Shaping a nanobody against a HicB-like antitoxin

An exposed strand edge needs backbone hydrogen bonds, a greasy helix face needs cover from water, and acidic side chains need polar partners. All of these lie side by side at this site on the target, a bacterial HicB-like antitoxin domain-containing protein, and the binder, a 116-residue nanobody, has to accommodate them together. Nothing here is measured: structures and outcomes alike are computed predictions.

The target sequence is: MQSVDDLQKKNKPQLISVVVENNQDGYLARIPGIQGAFAEGDTPQDAIFNCIDVLKIIIDYKKEQNKPLNLETIELSDDSCLTFAIPIQI

The starting binder is: QLQLVESGGGLVQAGGSLRLSCTASGSSYFMGWFRQGPGKEREFVAVILSSKRGMYYVDSVKGRFTISRDNAKNTLYLQMNSLKSEDTAVYYCAAILYRGGGFDYWGKGTRVTVSS

Residues are numbered sequentially along each chain, without an antibody numbering scheme. At the start, the backbones of binder R53, M55 and Y57 hydrogen bond to those of target E40, F38 and G36, respectively. Binder Y29, F30, F44, L49, Y56 and R99 meet the target helix between N50 and Y61. Each step mutates the best design so far and is compared with it.

We begin with S51R, at a binder serine that has no steady contact with the target. Consider its effect, which is to worsen predicted binding. The variant cannot be placed on the target with confidence, so S51 stays. Arginine may be too long for the space near target N50.

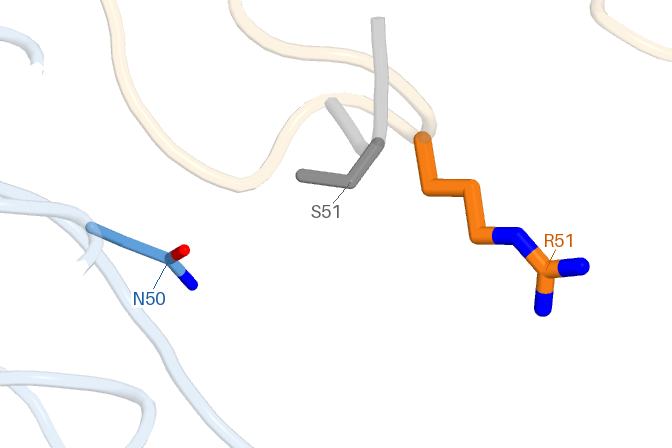
S51R near target N50, with the old side chain in gray, the new one in orange and target residues in blue. Each close-up shows one of several predicted models, with close polar atoms joined by dashes; the text counts only contacts that most of the models share.

R53Y replaces a binder arginine that pairs its backbone with target E40, rests against E40 and G41, and forms a salt bridge with D42. Once it is made, the binder is expected to grip more loosely. No reliable binding arrangement emerges, perhaps because neutral tyrosine cannot replace the salt bridge. R53 is kept.

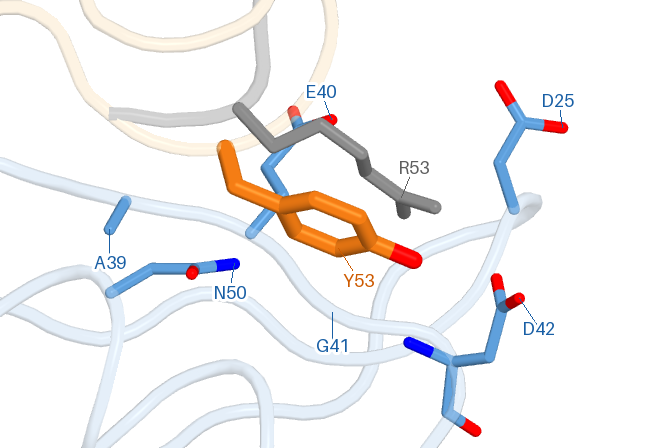
R53Y, laid onto the earlier design's pose, with target D25, A39, E40, G41, D42 and N50.

Y56I changes the binder tyrosine that lies against target G36, A37 and I58. Introduced into the binder, it lowers predicted affinity and is set aside. The variant's placement is uncertain, but a short, branched side chain probably cannot span target loop and helix as the ring does.

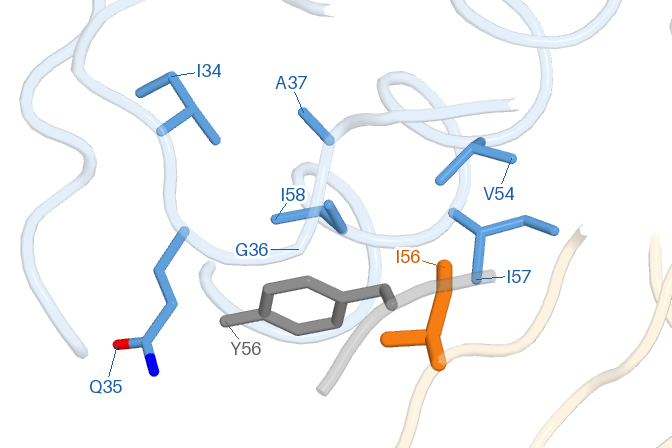
Y56I among target residues including G36, A37 and I58.

F30I swaps out the binder ring covering target D53, V54 and I57. What it does, basically, is leave modelled binding as it was. Isoleucine keeps only I57, while binder L49 gains target D53 and V54. Binder M55 loses its backbone bond and packing with target F38, and binder Y56 leaves target A37. Gains and losses may cancel, and the mutation is not carried forward.

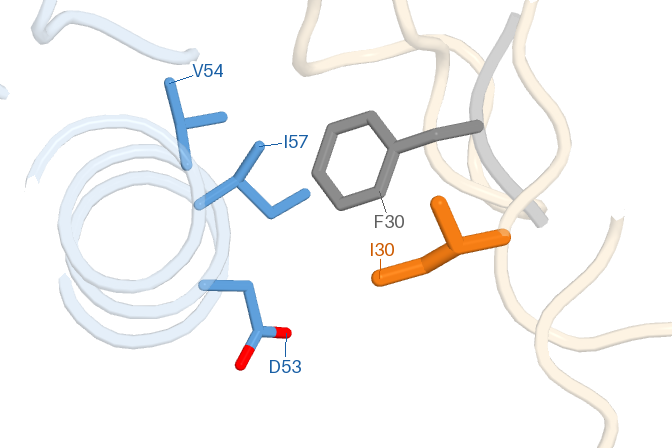
F30I beside target D53, V54 and I57.

K52G removes a binder lysine that makes no lasting target contact. Were the binder to take it on, the predicted result would be an improvement in binding, so this variant becomes the best design so far. Glycine makes no lasting contact either, leaving the gain unexplained by the interface. Its flexible backbone might ease the turn leading into binder R53.

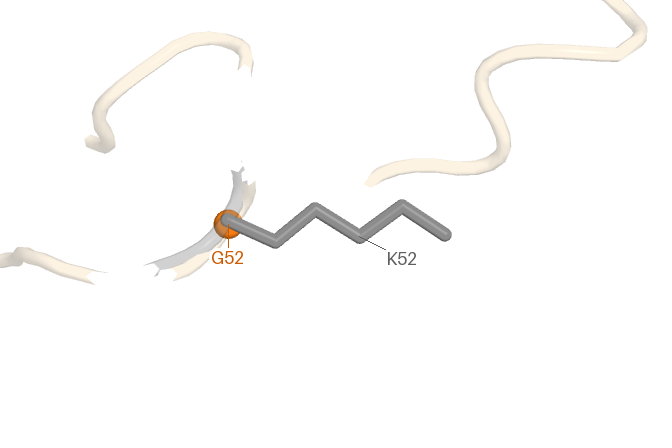
K52G, with no target residue close enough to be drawn.

R53Y is now tried alongside G52, where the arginine still has its backbone bond and packing with target E40 and its salt bridge to D42. Following this mutation, the binder is predicted to bind far less tightly, again without a dependable pose. The arginine stays, and the agreement between the two backgrounds suggests that its charge matters.

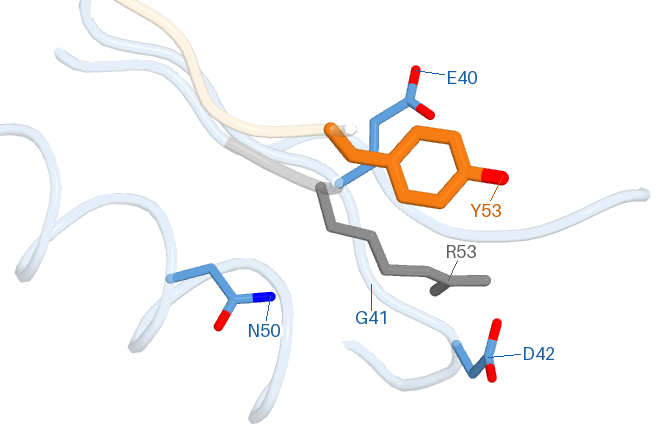
R53Y with target E40, G41, D42 and N50.

G54Y puts a large ring on a binder glycine that only grazes target F38, A39 and V54. Consider this addition, which greatly worsens computed binding and is discarded. No convincing complex forms. A lightly touching glycine can look like spare room, yet it may sit where a bulky side chain cannot fit.

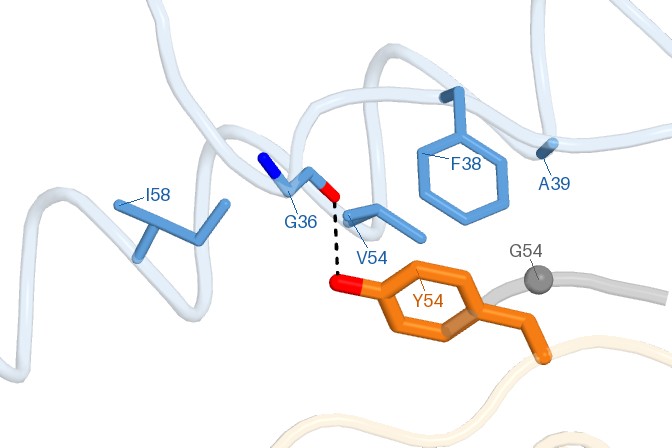
G54Y with target G36, F38, A39, V54 and I58.

The next step combines Y29L and F103R. Binder Y29 hydrogen bonds to target D53 and leans on it, while binder F103 brushes target I57. Introduced together, the mutations severely compromise predicted affinity, and neither is kept. The pose is unresolved. Losing the hydroxyl or bringing a charge near hydrophobic I57 could be responsible, but this step cannot separate them.

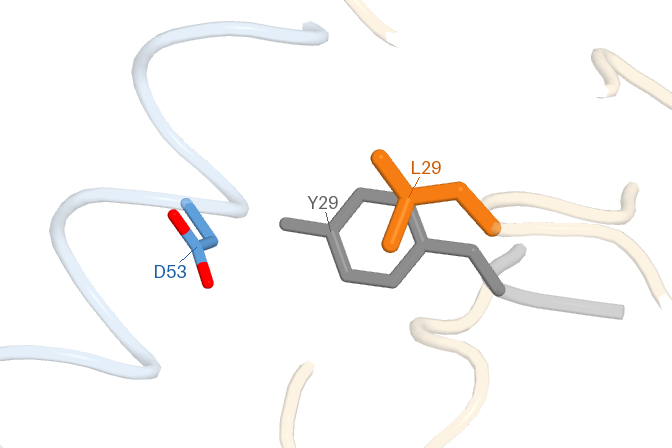
Y29L beside target D53.

Y56L and R99Y also come as a pair. Binder Y56 contacts target I34, G36, A37 and I58, and binder R99 forms a salt bridge with target D53 while lying near the like-charged target K56. What the pair does is sharply reduce modelled binding, so it is dropped. With no trustworthy pose to inspect, the lost ring at 56 and the lost charge at 99 are both plausible causes.

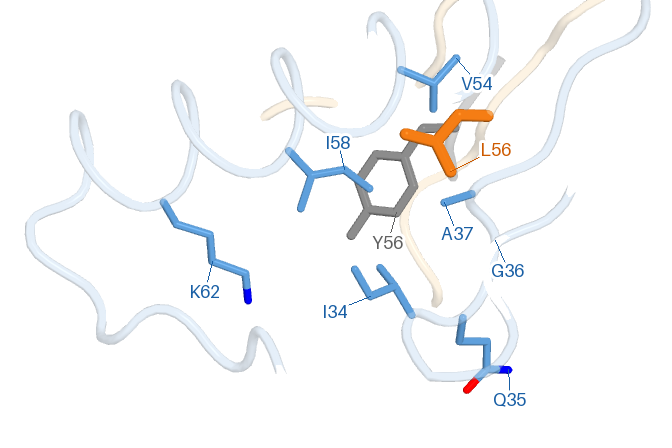
Y56L among target residues including I34, G36, A37 and I58.

Y29S with R99G shortens the binder residues that offer target D53 a hydrogen bond and a salt bridge. Were the binder to adopt both, the expected result would be a loss of binding. Neither new residue holds a contact. Binder F34, V47 and L49 reach target Y61, I57 and V54, respectively, while binder F30 loses V54. This packing apparently cannot make up for the polar bonds, and the pair is left behind.

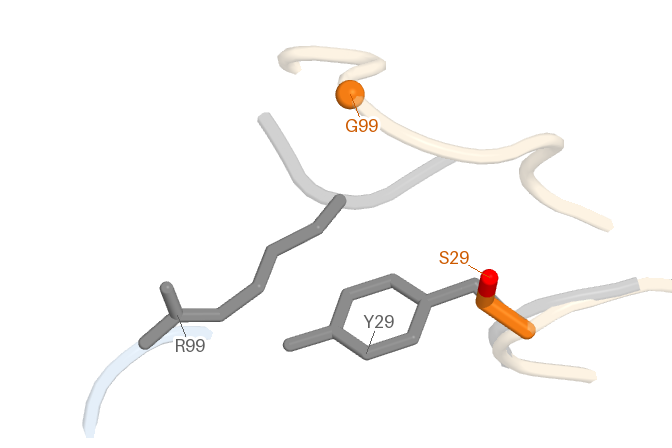
R99G and Y29S, with the old binder laid onto the new pose and no target residue near enough to draw.

Y29R with R99L replaces the same partners of target D53 with different chemistry. Following these mutations, the binder is predicted to bind less tightly, and neither is retained. Binder R29 finds no steady partner, though L99 settles against target K56 and I57. Binder F34, V47 and L49 make the same gains as in the previous step, while F30 loses target D53 and V54. Moving the positive charge to position 29 does not appear to replace the salt bridge.

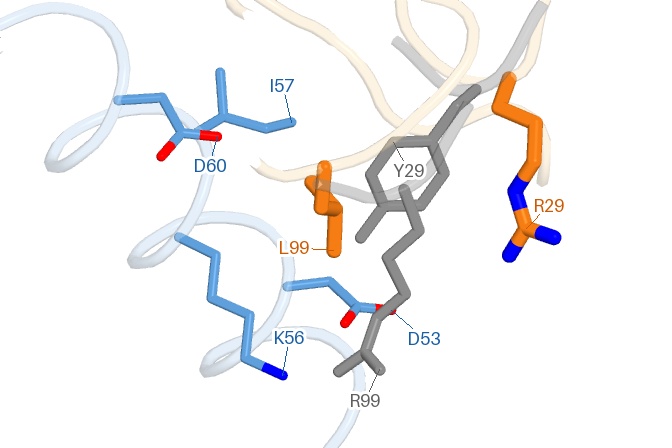
R99L and Y29R, with the old binder laid onto the new pose, near target D53, K56, I57 and D60.

Y29W and S51N change the binder tyrosine bonded to target D53 and the binder serine that has no regular partner. Following both, the binder is predicted to bind more tightly, making this the best design so far. W29 covers target D53 and I57, N51 hydrogen bonds to target N50, and binder F34 gains target Y61. The broader ring and the short amide could each help, and neither can be credited alone.

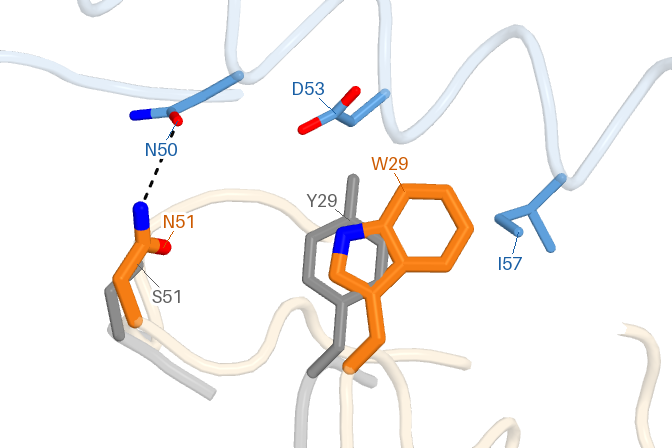
Y29W and S51N with target N50, D53 and I57.

N51P replaces the binder asparagine that now bonds to target N50. Consider this exchange, which makes predicted binding far worse and leaves no credible pose. Proline lacks the side-chain amide and restricts the backbone, so it may both remove the bond and distort the turn. N51 remains.

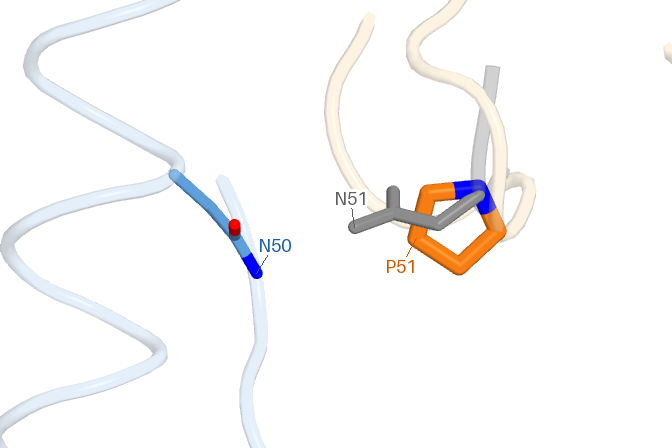
N51P beside target N50.

F30V and Y56R remove two binder rings, the first against target D53, V54 and I57, the second against target G36, A37 and I58. Once both are made, the binder is expected to grip far more loosely, so neither is kept. V30 touches only I57. R56 retains A37 and I58 and bonds to the backbone of target Q35, but sits near the positive target K62. Binder F44 loses its backbone hydrogen bond to target Y61, although binder E41 gains a salt bridge to target K67 and binder F44 and V47 reach target I58. Charge repulsion at R56 is a plausible cause, though it is not tested alone.

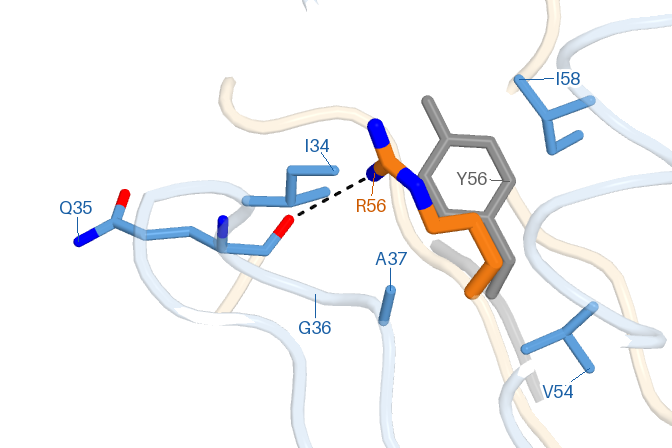
Y56R with target I34, Q35, G36, A37, V54 and I58.

G54I returns to the binder glycine that skims target F38, A39 and V54. Introduced here, isoleucine gives a much lower predicted affinity and no well-defined complex, so G54 stays. Since aromatic and branched side chains fare alike, the position probably needs glycine's small size or its backbone freedom.

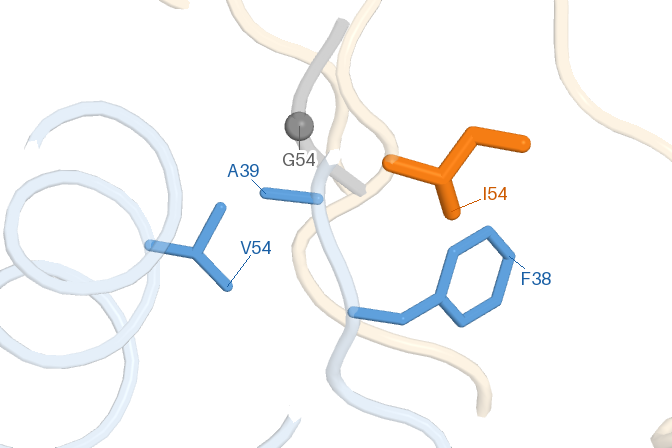
G54I, laid onto the earlier design's pose, with target F38, A39 and V54.

L49I moves the branch point of a binder leucine resting on target N50 and D53. What this does is reduce computed binding, and leucine is retained. Isoleucine keeps N50 but loses D53, which suggests that shape matters here as well as hydrophobicity.

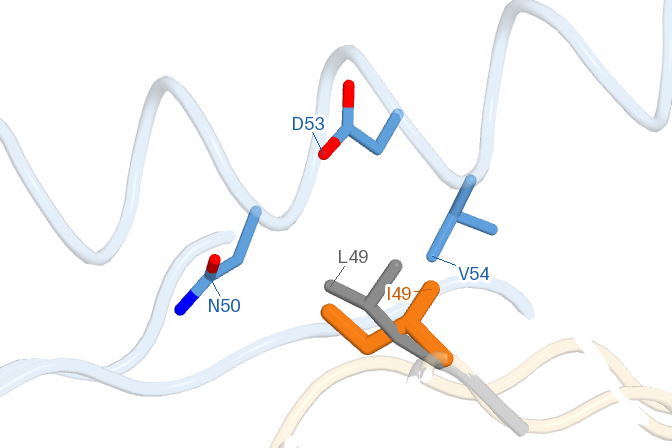
L49I beside target N50, D53 and V54.

M55Y changes a binder residue that meets target F38 through both backbone hydrogen bonding and packing. Were the binder to take it on, predicted binding would be about the same. Tyrosine preserves both interactions, though binder Y57 stops packing against F38. Backbone pairing needs no particular side chain, which may explain the tolerance. The best design so far keeps M55.

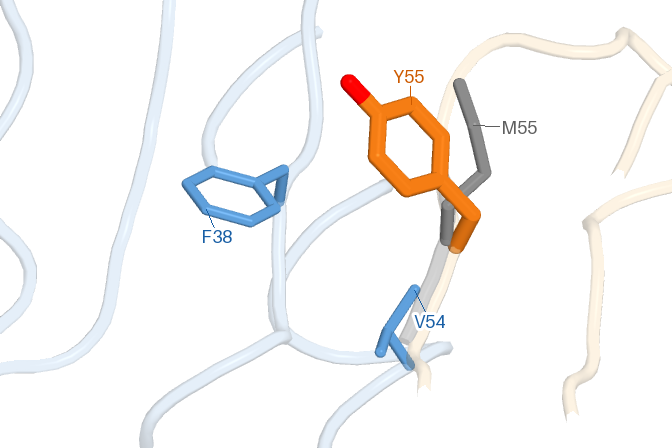
M55Y with target F38 and V54.

F30A cuts the binder ring lying on target D53, V54 and I57 down to a methyl group. Following this mutation, the binder is predicted to bind more tightly and becomes the best design so far. Alanine scarcely reaches I57, and binder L49 gains target V54. Binder R99 is no longer close to the like charge of target K56, while binder F44 loses its backbone bond to target Y61 and binder R53 leaves target G41. These contacts do not clearly explain the gain. Alanine may let its neighbours settle in a way the larger isoleucine does not.

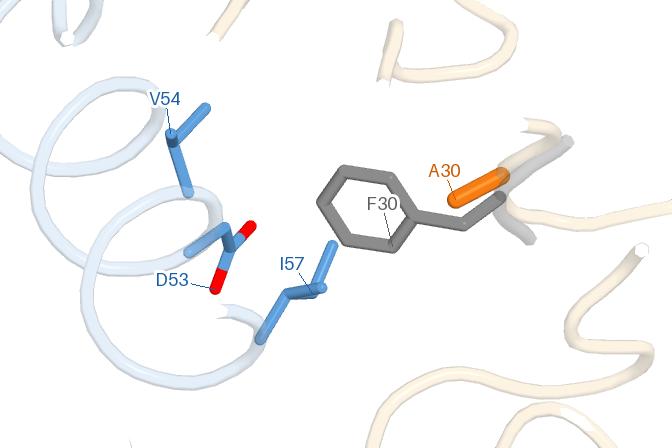
F30A beside target D53, V54 and I57.

L49R puts a charge where the binder leucine now covers target N50, D53 and V54. Consider its effect, which is to weaken modelled binding, so L49 stays. Arginine makes only glancing contact with target D53, V54 and I57, and binder N51 loses its bond to target N50. Binder R53 gains packing against N50, and binder K62 bonds to the backbone of target Q35. Despite the nearby acid, this spot seems to prefer a snug nonpolar side chain.

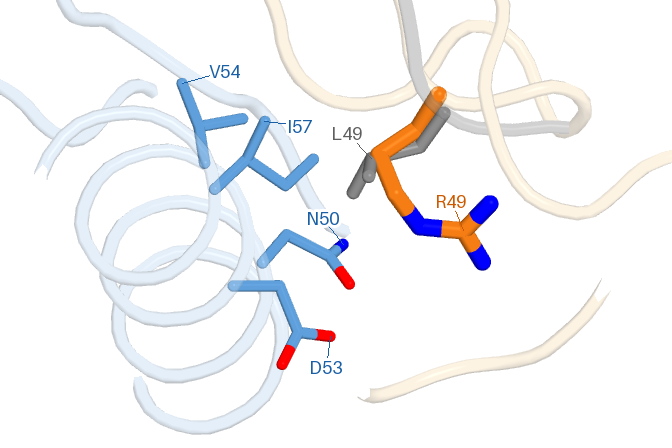
L49R with target N50, D53, V54 and I57.

The best design overall carries Y29W, F30A, S51N and K52G. It ranks far above the start in predicted binding, and its interface is modelled with moderate confidence.

Its sequence is: QLQLVESGGGLVQAGGSLRLSCTASGSSWAMGWFRQGPGKEREFVAVILSNGRGMYYVDSVKGRFTISRDNAKNTLYLQMNSLKSEDTAVYYCAAILYRGGGFDYWGKGTRVTVSS

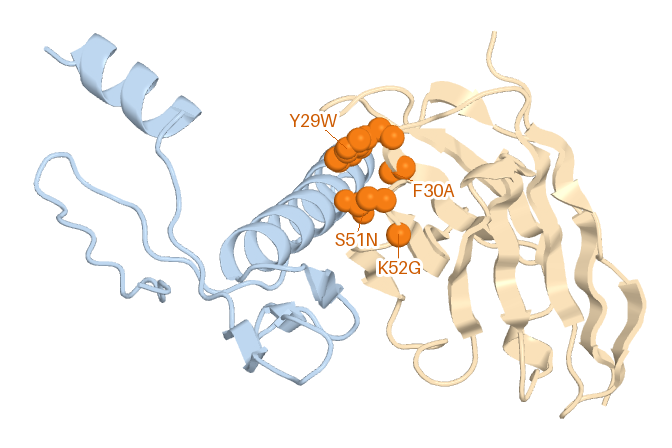
The whole final complex, with the target in pale blue, the binder in pale orange and side chains that differ from the start as orange spheres.

Along the strand edge, the predictions favor a binder that pairs the backbone of positions 53, 55 and 57 with target E40, F38 and G36. Binder position 53 prefers arginine, facing target D42, while 55 accepts methionine or tyrosine. The binder does best with glycine at 52 and 54, and with tyrosine at 56 reaching across to target I58.

Along the helix, they favor leucine at binder position 49, a small alanine at 30, and tryptophan at 29 together with asparagine at 51, which bonds to target N50. Binder R99 supplies the salt bridge to target D53, though it is only ever changed alongside another residue. Binder F34, F44, V47, I96 and F103 provide nonpolar cover for target I57 and Y61. The changes to avoid, by these predictions, are bulk at 54, proline or arginine at 51, isoleucine or arginine at 49, loss of the ring at 56, and removal of the charged partners of the target's acidic side chains.